A tryptophan in a helix near the end of the target chain sat alongside a leucine, an alanine and a proline, forming a nonpolar patch with a glutamate and an asparagine nearby. The target was the Gll3109 protein from Gloeobacterales, possibly a single domain of it, and the binder was a nanobody, numbered here sequentially along its chain. All structures and changes in binding came from computation, not experiment.

Target sequence: MAKNKRTSQTPRQIPPGLPPVGPNRVVRLDPQAVLEAGNRVRIVDCRSASERRLMTIAGAVPFDARNFEINNPNKGVPVVCVSWLGGRSLVAAYRLAKQGYTAYDLKGGLAAWKTAGYPTIRAL

Starting nanobody: DVQLQASGGGSVQAGGSLRLSCVASQNVDSFSLLGWYRQVPGSQRERVALIYYGVPSYAGSVEGRFTISRDNAKNSIYLQMNNLKPEDSAVYYCRAINGGSYWGQGTQVTVSS

Here is the predicted structure of the unmutated complex.
């Protein structure tokens, strides 16, 4: 029951207040929706390590195509991919959707997040 | 399940200060978002101040005047409100988010000219 659902074929779970998204699809979210989802989503910063060291979203994890599943095995937690304006992150979001994640993309990227006045940090 | 108890509201003259408190039934370090929202009759609740993954942020209308903080030993978050204005009059609600989203009951702040 819980073991199979958490480690191999976890059912999609859409947090309250977020739009549904089907397999192999990506939906864009406004910054407010991402903020208010809290830890019910995983924010994935798809920009380079040097870009993330200058600025990233608080709580975000890096997109590492090689190790993402090892580092983020719970596919029941939706991902929200982020780049500066949303281009690179949309590609990453489609890749994650094909791997079985529920995938969103941050509408307007990190730029829109900053314009909304939401918190950023420097990544290590 | 998480309970939040907000307190510290009251009446104050413009230019005055108040400190709101919110006590959580569990460790406040466990939440990805802790914050204060406010509401006037007929409007939606609006963001005032948040600690999001440990990083504070503020609505523009309160920046420089309000400070959000937390005390892990007391399972509490605070909103220090300085240089209060009549426009700050509202019911203030604390909020916490982890796997769920939880609200405290409101505490009234009334600022007279």
């Amino acid at each position: 029951m819980a073991k199979n659902k958490r480690t191999s074929q976890t059912p999609r779970q859409i947090p309250p207040g977020l739009p549904p998204v089907g397999p192999n699809r990506v939906v864009r979210l406004d910054p407010q929706a991402v903020l208010e989802a809290g830890n019910r989503v995983r924010i994935v910063d798809c920009r380079s390590a040097s870009e993330r060291r200058l600025m990233t979203i608080a709580g975000a994890v890096p997109f590492d195509a090689r190790n993402f599943e090892i580092n983020n095995p719970n596919k029941g937690v939706p991902v929200v991919c982020v780049s500066w304006l949303g281009g690179r992150s949309l590609v990453a979001a489609y890749r994650l959707a094909k791997q079985g994640y529920t995938a969103y993309d941050l509408k307007g990227g990190l730029a829109a997040w900053k314009t909304a006045g939401y918190p950023t940090i420097r990544a290590l | 399940d998480v309970q939040l108890q907000a307190s510290g509201g009251g009446s104050v003259q413009a230019g005055g200060s108040l400190r709101l408190s919110c006590v959580a039934s569990q460790n406040v370090d466990s939440f990805s978002l802790l914050g204060w929202y406010r509401q006037v009759p007929g409007s939606q609740r609006e963001r005032v101040a948040l600690i999001y993954y440990g990083v504070p942020s503020y609505a523009g209308s309160v920046e420089g005047r309000f400070t959000i903080s937390r005390d892990n030993a007391k399972n509490s978050i605070y909103l220090q409100m300085n240089n209060l204005k009549p426009e700050d009059s509202a019911v203030y609600y604390c909020r916490a988010i982890n796997g769920g989203s939880y609200w405290g009951q409101g505490t009234q702040v009334t600022v007279s000219s």

At the outset, the binder's CDR2 covered the patch around target Trp113, while CDR1 and CDR3 met the target's stretch from Glu36 to Asn39. Each step was built on, and compared with, the working design, meaning the best one so far.

The first step combined Ser32Ala and Tyr52Asn and was predicted to be strongly deleterious. Ser32, in CDR1, had hydrogen-bonded to the backbone of target Asn39, while Tyr52, in CDR2, had lain against target Leu35, Ala58, Trp113 and Pro119. The variant could not be placed reliably. Losing either the serine hydroxyl or the broad aromatic ring might have been responsible.

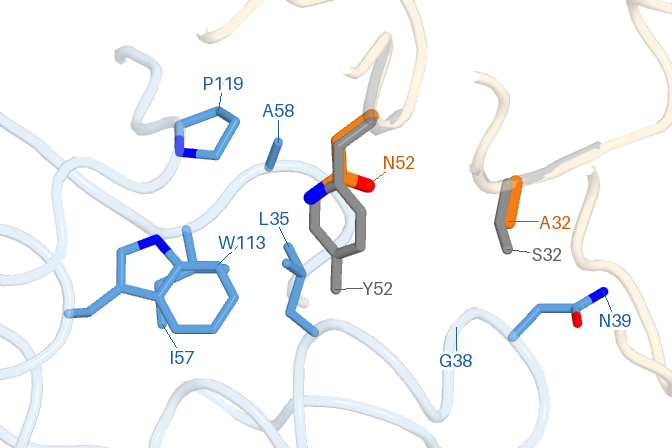
Tyr52Asn and Ser32Ala are laid onto the earlier pose near target Leu35, Asn39 and Trp113, with old side chains gray, new ones orange and target residues blue. The close-ups each come from a single predicted structure, whose polar contacts are dashed; the text follows the consensus of the predictions, so the two can differ.

Asp29Ser in CDR1 and Tyr58Leu in CDR2 were together expected to enhance affinity. Neither position touched the target consistently, before or after, although binder Ser57 gained a hydrogen bond to the backbone of target Gly117. Any effect was presumably indirect. Both mutations entered the working design.

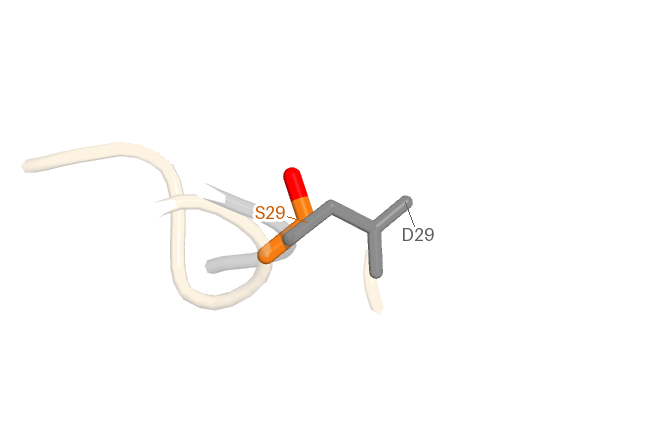
Asp29Ser is shown with no target residue close enough to be drawn.

Leu50Trp with Arg95Val was expected to reduce affinity sharply. Leu50, in CDR2, had only grazed target Leu35, but Arg95, in CDR3, had formed a salt bridge with target Glu36. No dependable binding mode emerged. Valine could not pair with the carboxylate, and tryptophan may have been too bulky.

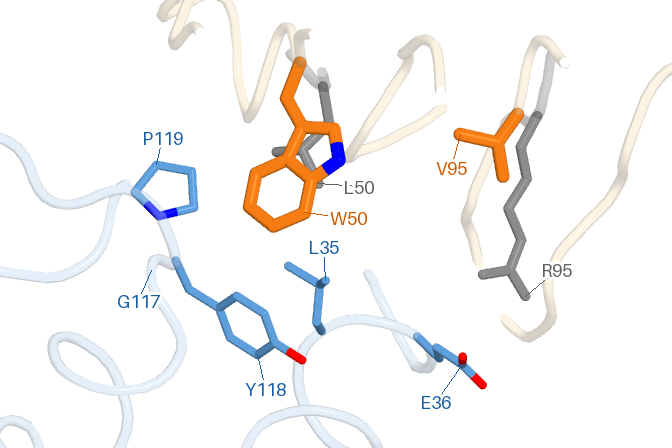
Leu50Trp and Arg95Val are shown near target Leu35, Glu36 and Pro119.

Leu33Tyr, alone in CDR1, was predicted to be deleterious. Both side chains rested against target Leu35, so the contacts did not explain the difference.

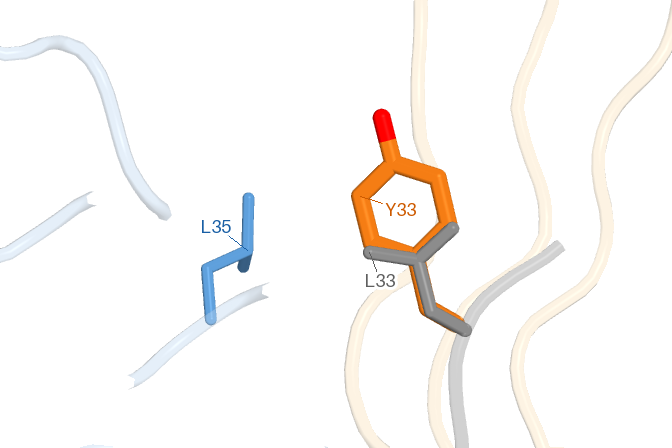
Leu33Tyr is shown beside target Leu35.

Next came Ser32Arg and Tyr53Leu, predicted to be highly deleterious. Both original residues had hydrogen-bonded to the backbone of target Asn39, and Tyr53, in CDR2, had also covered that residue and target Ala58 and Gly59. The variant's position was uncertain. Arginine may have crowded the loop, while leucine offered neither a ring nor a hydroxyl.

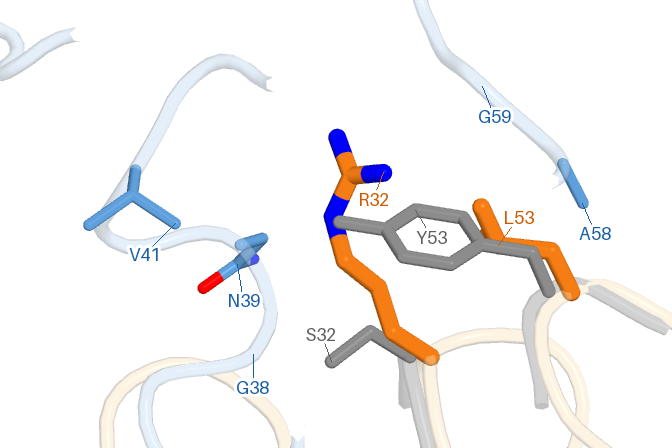
Tyr53Leu and Ser32Arg are shown near target Gly38, Asn39, Ala58 and Gly59.

Pairing Tyr52Leu with Asn98Gln was expected to reduce affinity greatly. Asn98, in CDR3, had merely brushed target Asn39, whereas Tyr52 had spanned the nonpolar patch. No convincing complex was obtained. Leucine's greasy character may have been no substitute for a flat ring, though the glutamine could also have contributed.

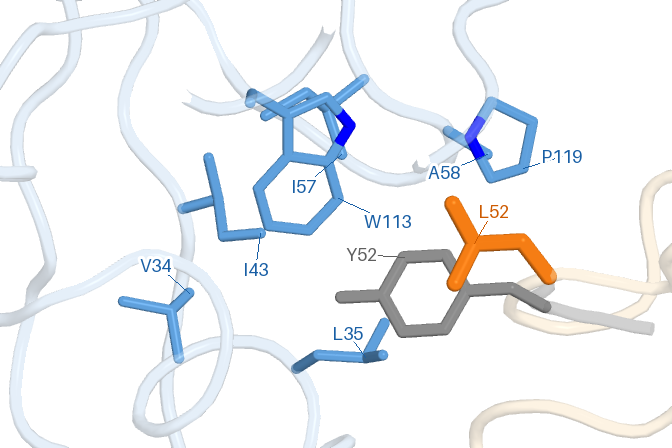
Tyr52Leu is shown among target Leu35, Ala58, Trp113 and Pro119.

Arg95Ser and Gly99Arg were likewise predicted to be severely deleterious. The first removed the salt bridge to target Glu36. The second put a long, positive side chain where the CDR3 backbone had hydrogen-bonded to target Asn39 and Arg40, risking crowding and charge repulsion. Either could have explained why the variant found no clear placement.

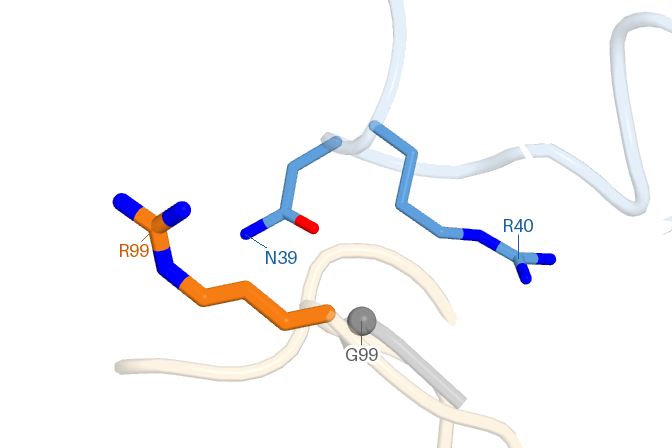
Gly99Arg is shown beside target Asn39 and Arg40.

Tyr52Phe, accompanied by the reversion Leu58Tyr, was predicted to be beneficial. Phenylalanine kept the tyrosine's partners and also reached target Ile43, while binder position 58 remained out of steady contact. The hydrogen bonds from binder Ser57 to target Gly117 and binder Gly99 to target Arg40 disappeared. A ring without a hydroxyl plausibly suited the nonpolar patch, although the two mutations' effects were not separated. Both were carried forward.

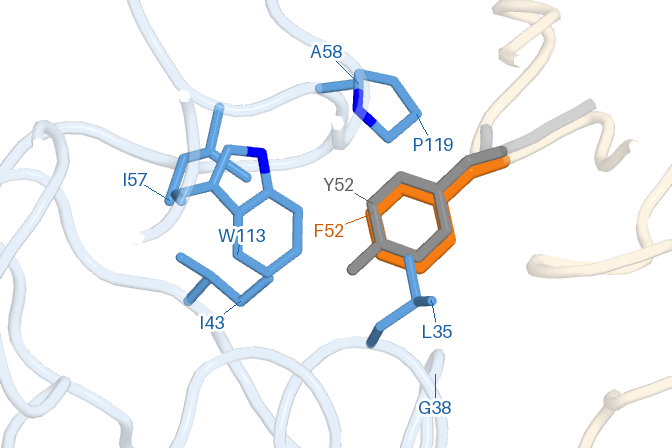
Tyr52Phe is shown among target Leu35, Ile43, Ala58, Trp113 and Pro119.

On its own, Asn98Arg was expected to reduce affinity. In the working design, Asn98 now hydrogen-bonded to target Asn39, which the arginine scarcely reached. The short amide seemed better matched to that partner.

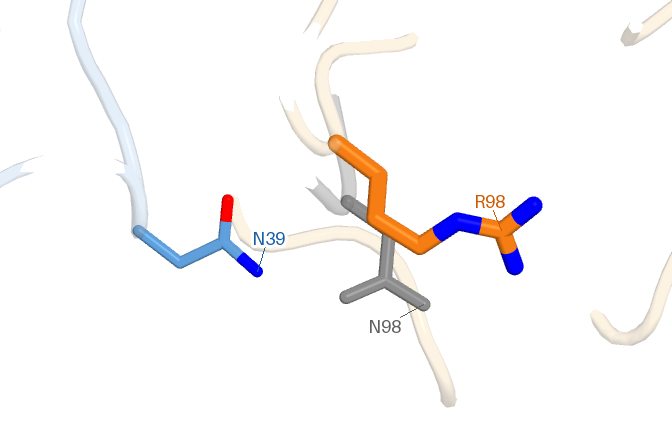
Asn98Arg is shown beside target Asn39.

A step joining Ser32Leu and Tyr53Leu was predicted to be very deleterious. Ser32 had bonded to the backbone of target Asn39, and Tyr53 had leaned on the same residue and target Ala58 and Gly59. With leucines at both positions, the binding mode was unresolved, perhaps because neither side chain could hydrogen-bond to the loop.

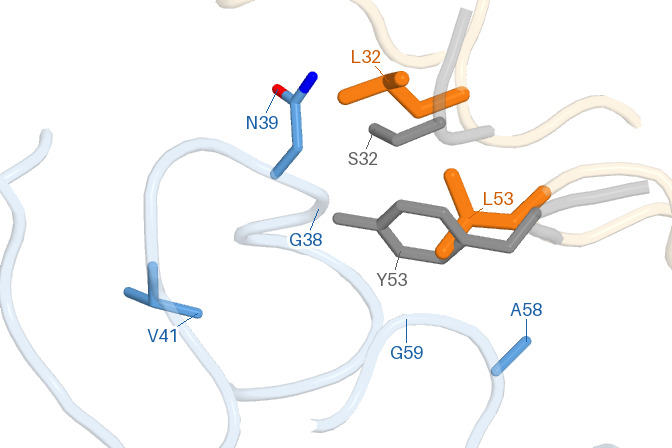
Tyr53Leu and Ser32Leu are shown near target Gly38, Asn39, Ala58 and Gly59.

The single mutation Phe52Lys was expected to reduce affinity drastically. The ring had nestled among target Leu35, Ile43, Ala58, Trp113 and Pro119, and without it the nanobody could not be positioned with confidence. A flexible, charged side chain was probably costly to bury there.

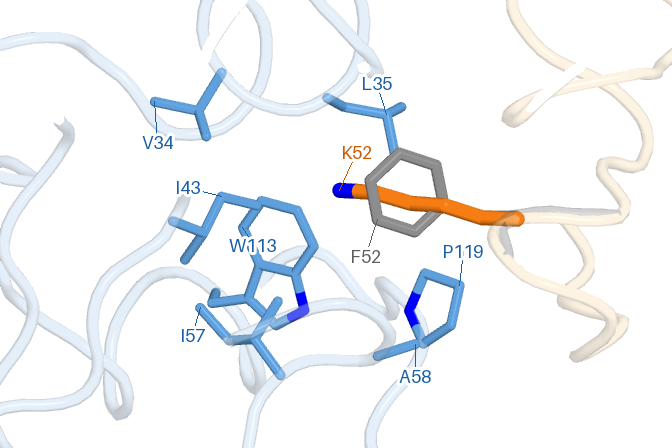
Phe52Lys is laid onto the earlier pose among target Leu35, Ile43, Trp113 and Pro119.

For Ser32Arg with Asn98Tyr, the prediction was strongly deleterious. Two small residues that had hydrogen-bonded to target Asn39 became large ones, and no trustworthy arrangement resulted. There may have been too little room around that loop.

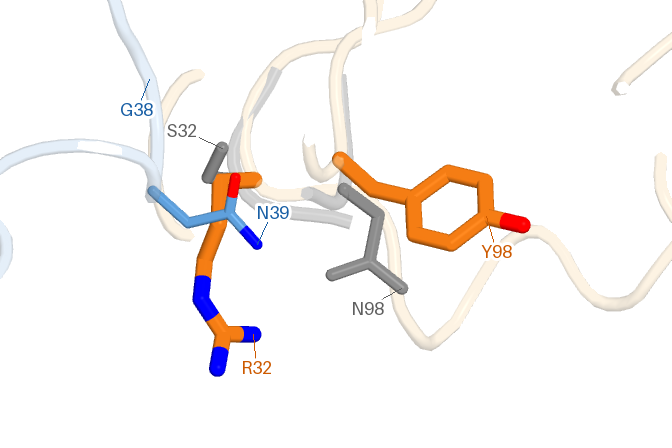
Ser32Arg and Asn98Tyr are shown near target Gly38 and Asn39.

Leu33Tyr returned alongside Ile97Leu, and the pair was expected to reduce affinity substantially. Position 33 still touched target Leu35, and position 97, in CDR3, still touched target Glu36. Although binder Ser57 regained its bond to target Gly117, binder Arg95 lost its packing against Glu36 and binder Gly99 its backbone bond to target Asn39. The differently branched leucine may have shifted CDR3, adding to the tyrosine's earlier predicted cost.

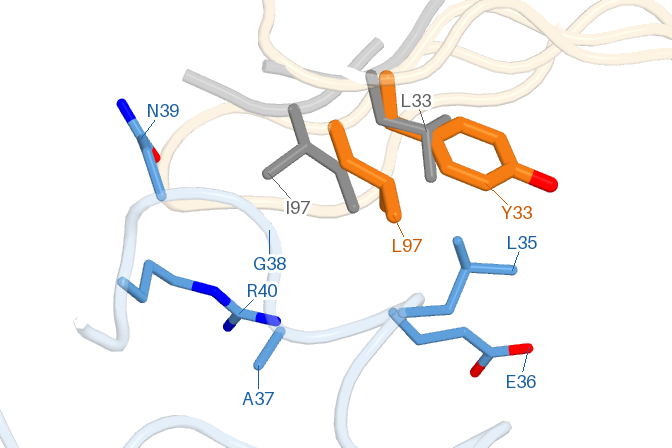
Ile97Leu and Leu33Tyr are shown along the target stretch from Leu35 to Arg40.

Phe52Tyr with Asn98Asp was predicted to be markedly deleterious. Tyrosine no longer reached target Ile43, aspartate lost the hydrogen bond to target Asn39, and binder Val55 left target Ala58. Since tyrosine had served in earlier working designs, the aspartate was a plausible contributor.

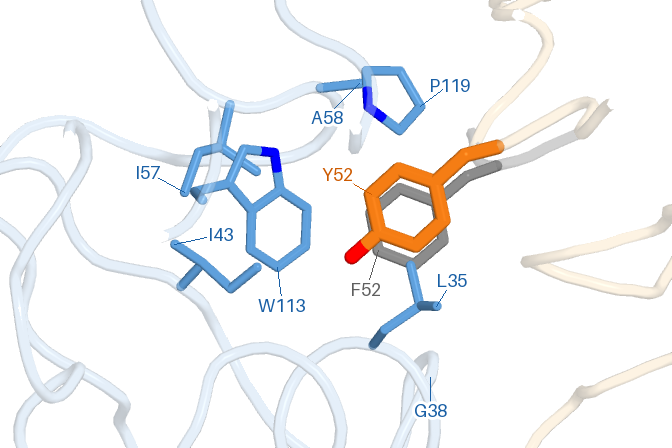
Phe52Tyr is shown among target Leu35, Ile43, Ala58, Trp113 and Pro119.

Ser32Leu by itself was expected to reduce affinity by a wide margin. Leucine still met target Gly38 and Asn39 but lacked the hydrogen bond. Binder Phe52, Tyr53 and Val55 also lost touch with target Ile43, Asn39 and Ala58, respectively, suggesting that the added bulk displaced CDR2. This mutation alone could therefore have accounted for much of the predicted loss when it accompanied Tyr53Leu.

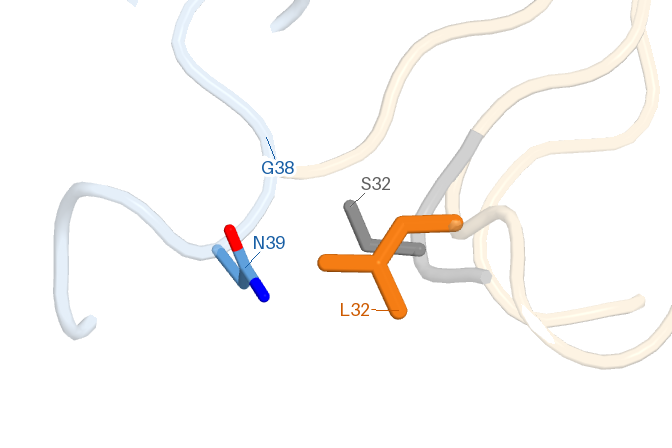
Ser32Leu is shown beside target Gly38 and Asn39.

Val55Glu and Ser101Ala were jointly predicted to be deleterious. Glutamate kept the valine's CDR2 contacts with target Ala58, Pro119 and Ile121, and position 101, in CDR3, stayed at the fringe of target Arg40. Binder Ser57 gained a backbone partner in target Gly117, but binder Arg47 lost one in target Ala116, and binder Arg95 stopped packing against target Glu36. A charge on nonpolar surface was the likelier culprit.

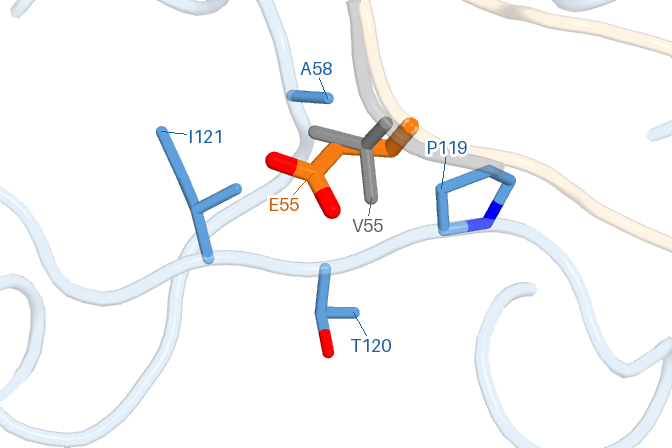
Val55Glu is shown near target Ala58, Pro119 and Ile121.

Ser57Ile, in CDR2, was expected to enhance affinity. Serine had touched target Pro119, and isoleucine extended to target Tyr118 as well, plausibly burying more nonpolar surface. Binder Ser32 added a hydrogen bond to target Asn39, and binder Ile97 gained contact with target Ala37 and Gly38. Binder Leu33 parted from target Leu35, and binder Arg47 from target Ala116 and Tyr118. The mutation was kept.

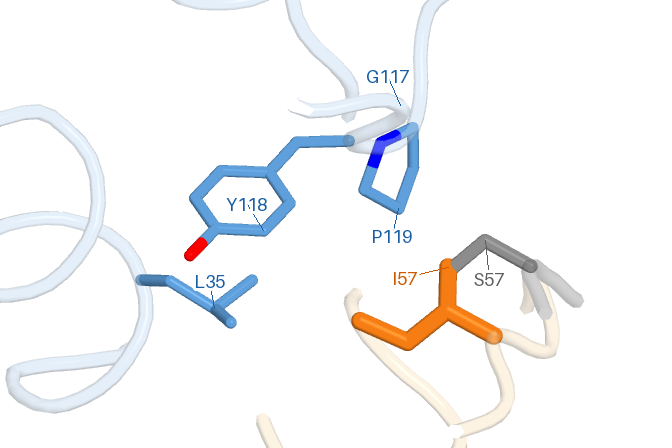
Ser57Ile is shown near target Gly117, Tyr118 and Pro119.

That design was the best overall, carrying Asp29Ser, Tyr52Phe and Ser57Ile. It was predicted to bind far better than the starting nanobody, with moderate confidence in the modelled interface.

Final nanobody: DVQLQASGGGSVQAGGSLRLSCVASQNVSSFSLLGWYRQVPGSQRERVALIFYGVPIYAGSVEGRFTISRDNAKNSIYLQMNNLKPEDSAVYYCRAINGGSYWGQGTQVTVSS

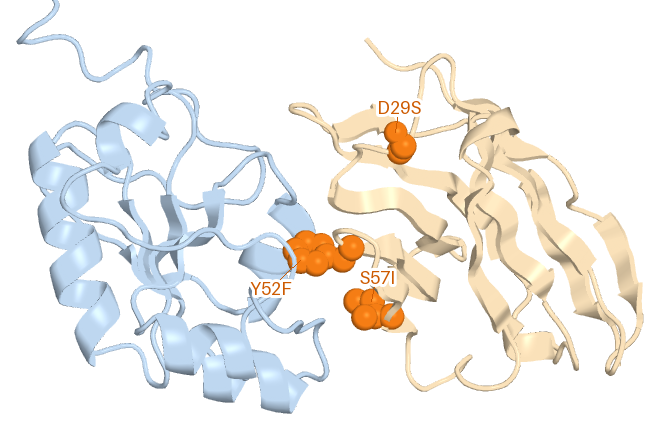
The final complex is shown with the target pale blue, the binder pale orange and the side chains that differ from the start as orange spheres.

The predictions favored nonpolar CDR2 side chains over the target's Trp113 and Pro119 patch: an aromatic ring at binder position 52, probably best as phenylalanine, isoleucine at 57 and, less certainly, valine at 55. Around target Asn39, they favored small hydrogen-bonding residues, namely binder Ser32 and Asn98, together with the backbone of binder Gly99. Target Glu36 was met by a salt bridge from binder Arg95 and a hydrogen bond from framework Tyr37. The case for keeping binder Tyr53, Arg95, Ile97 and Gly99 rested only on paired mutations. The things to avoid, by these predictions, were charge on the nonpolar patch, tyrosine at binder position 33, and bulky replacements for the small residues beside target Asn39.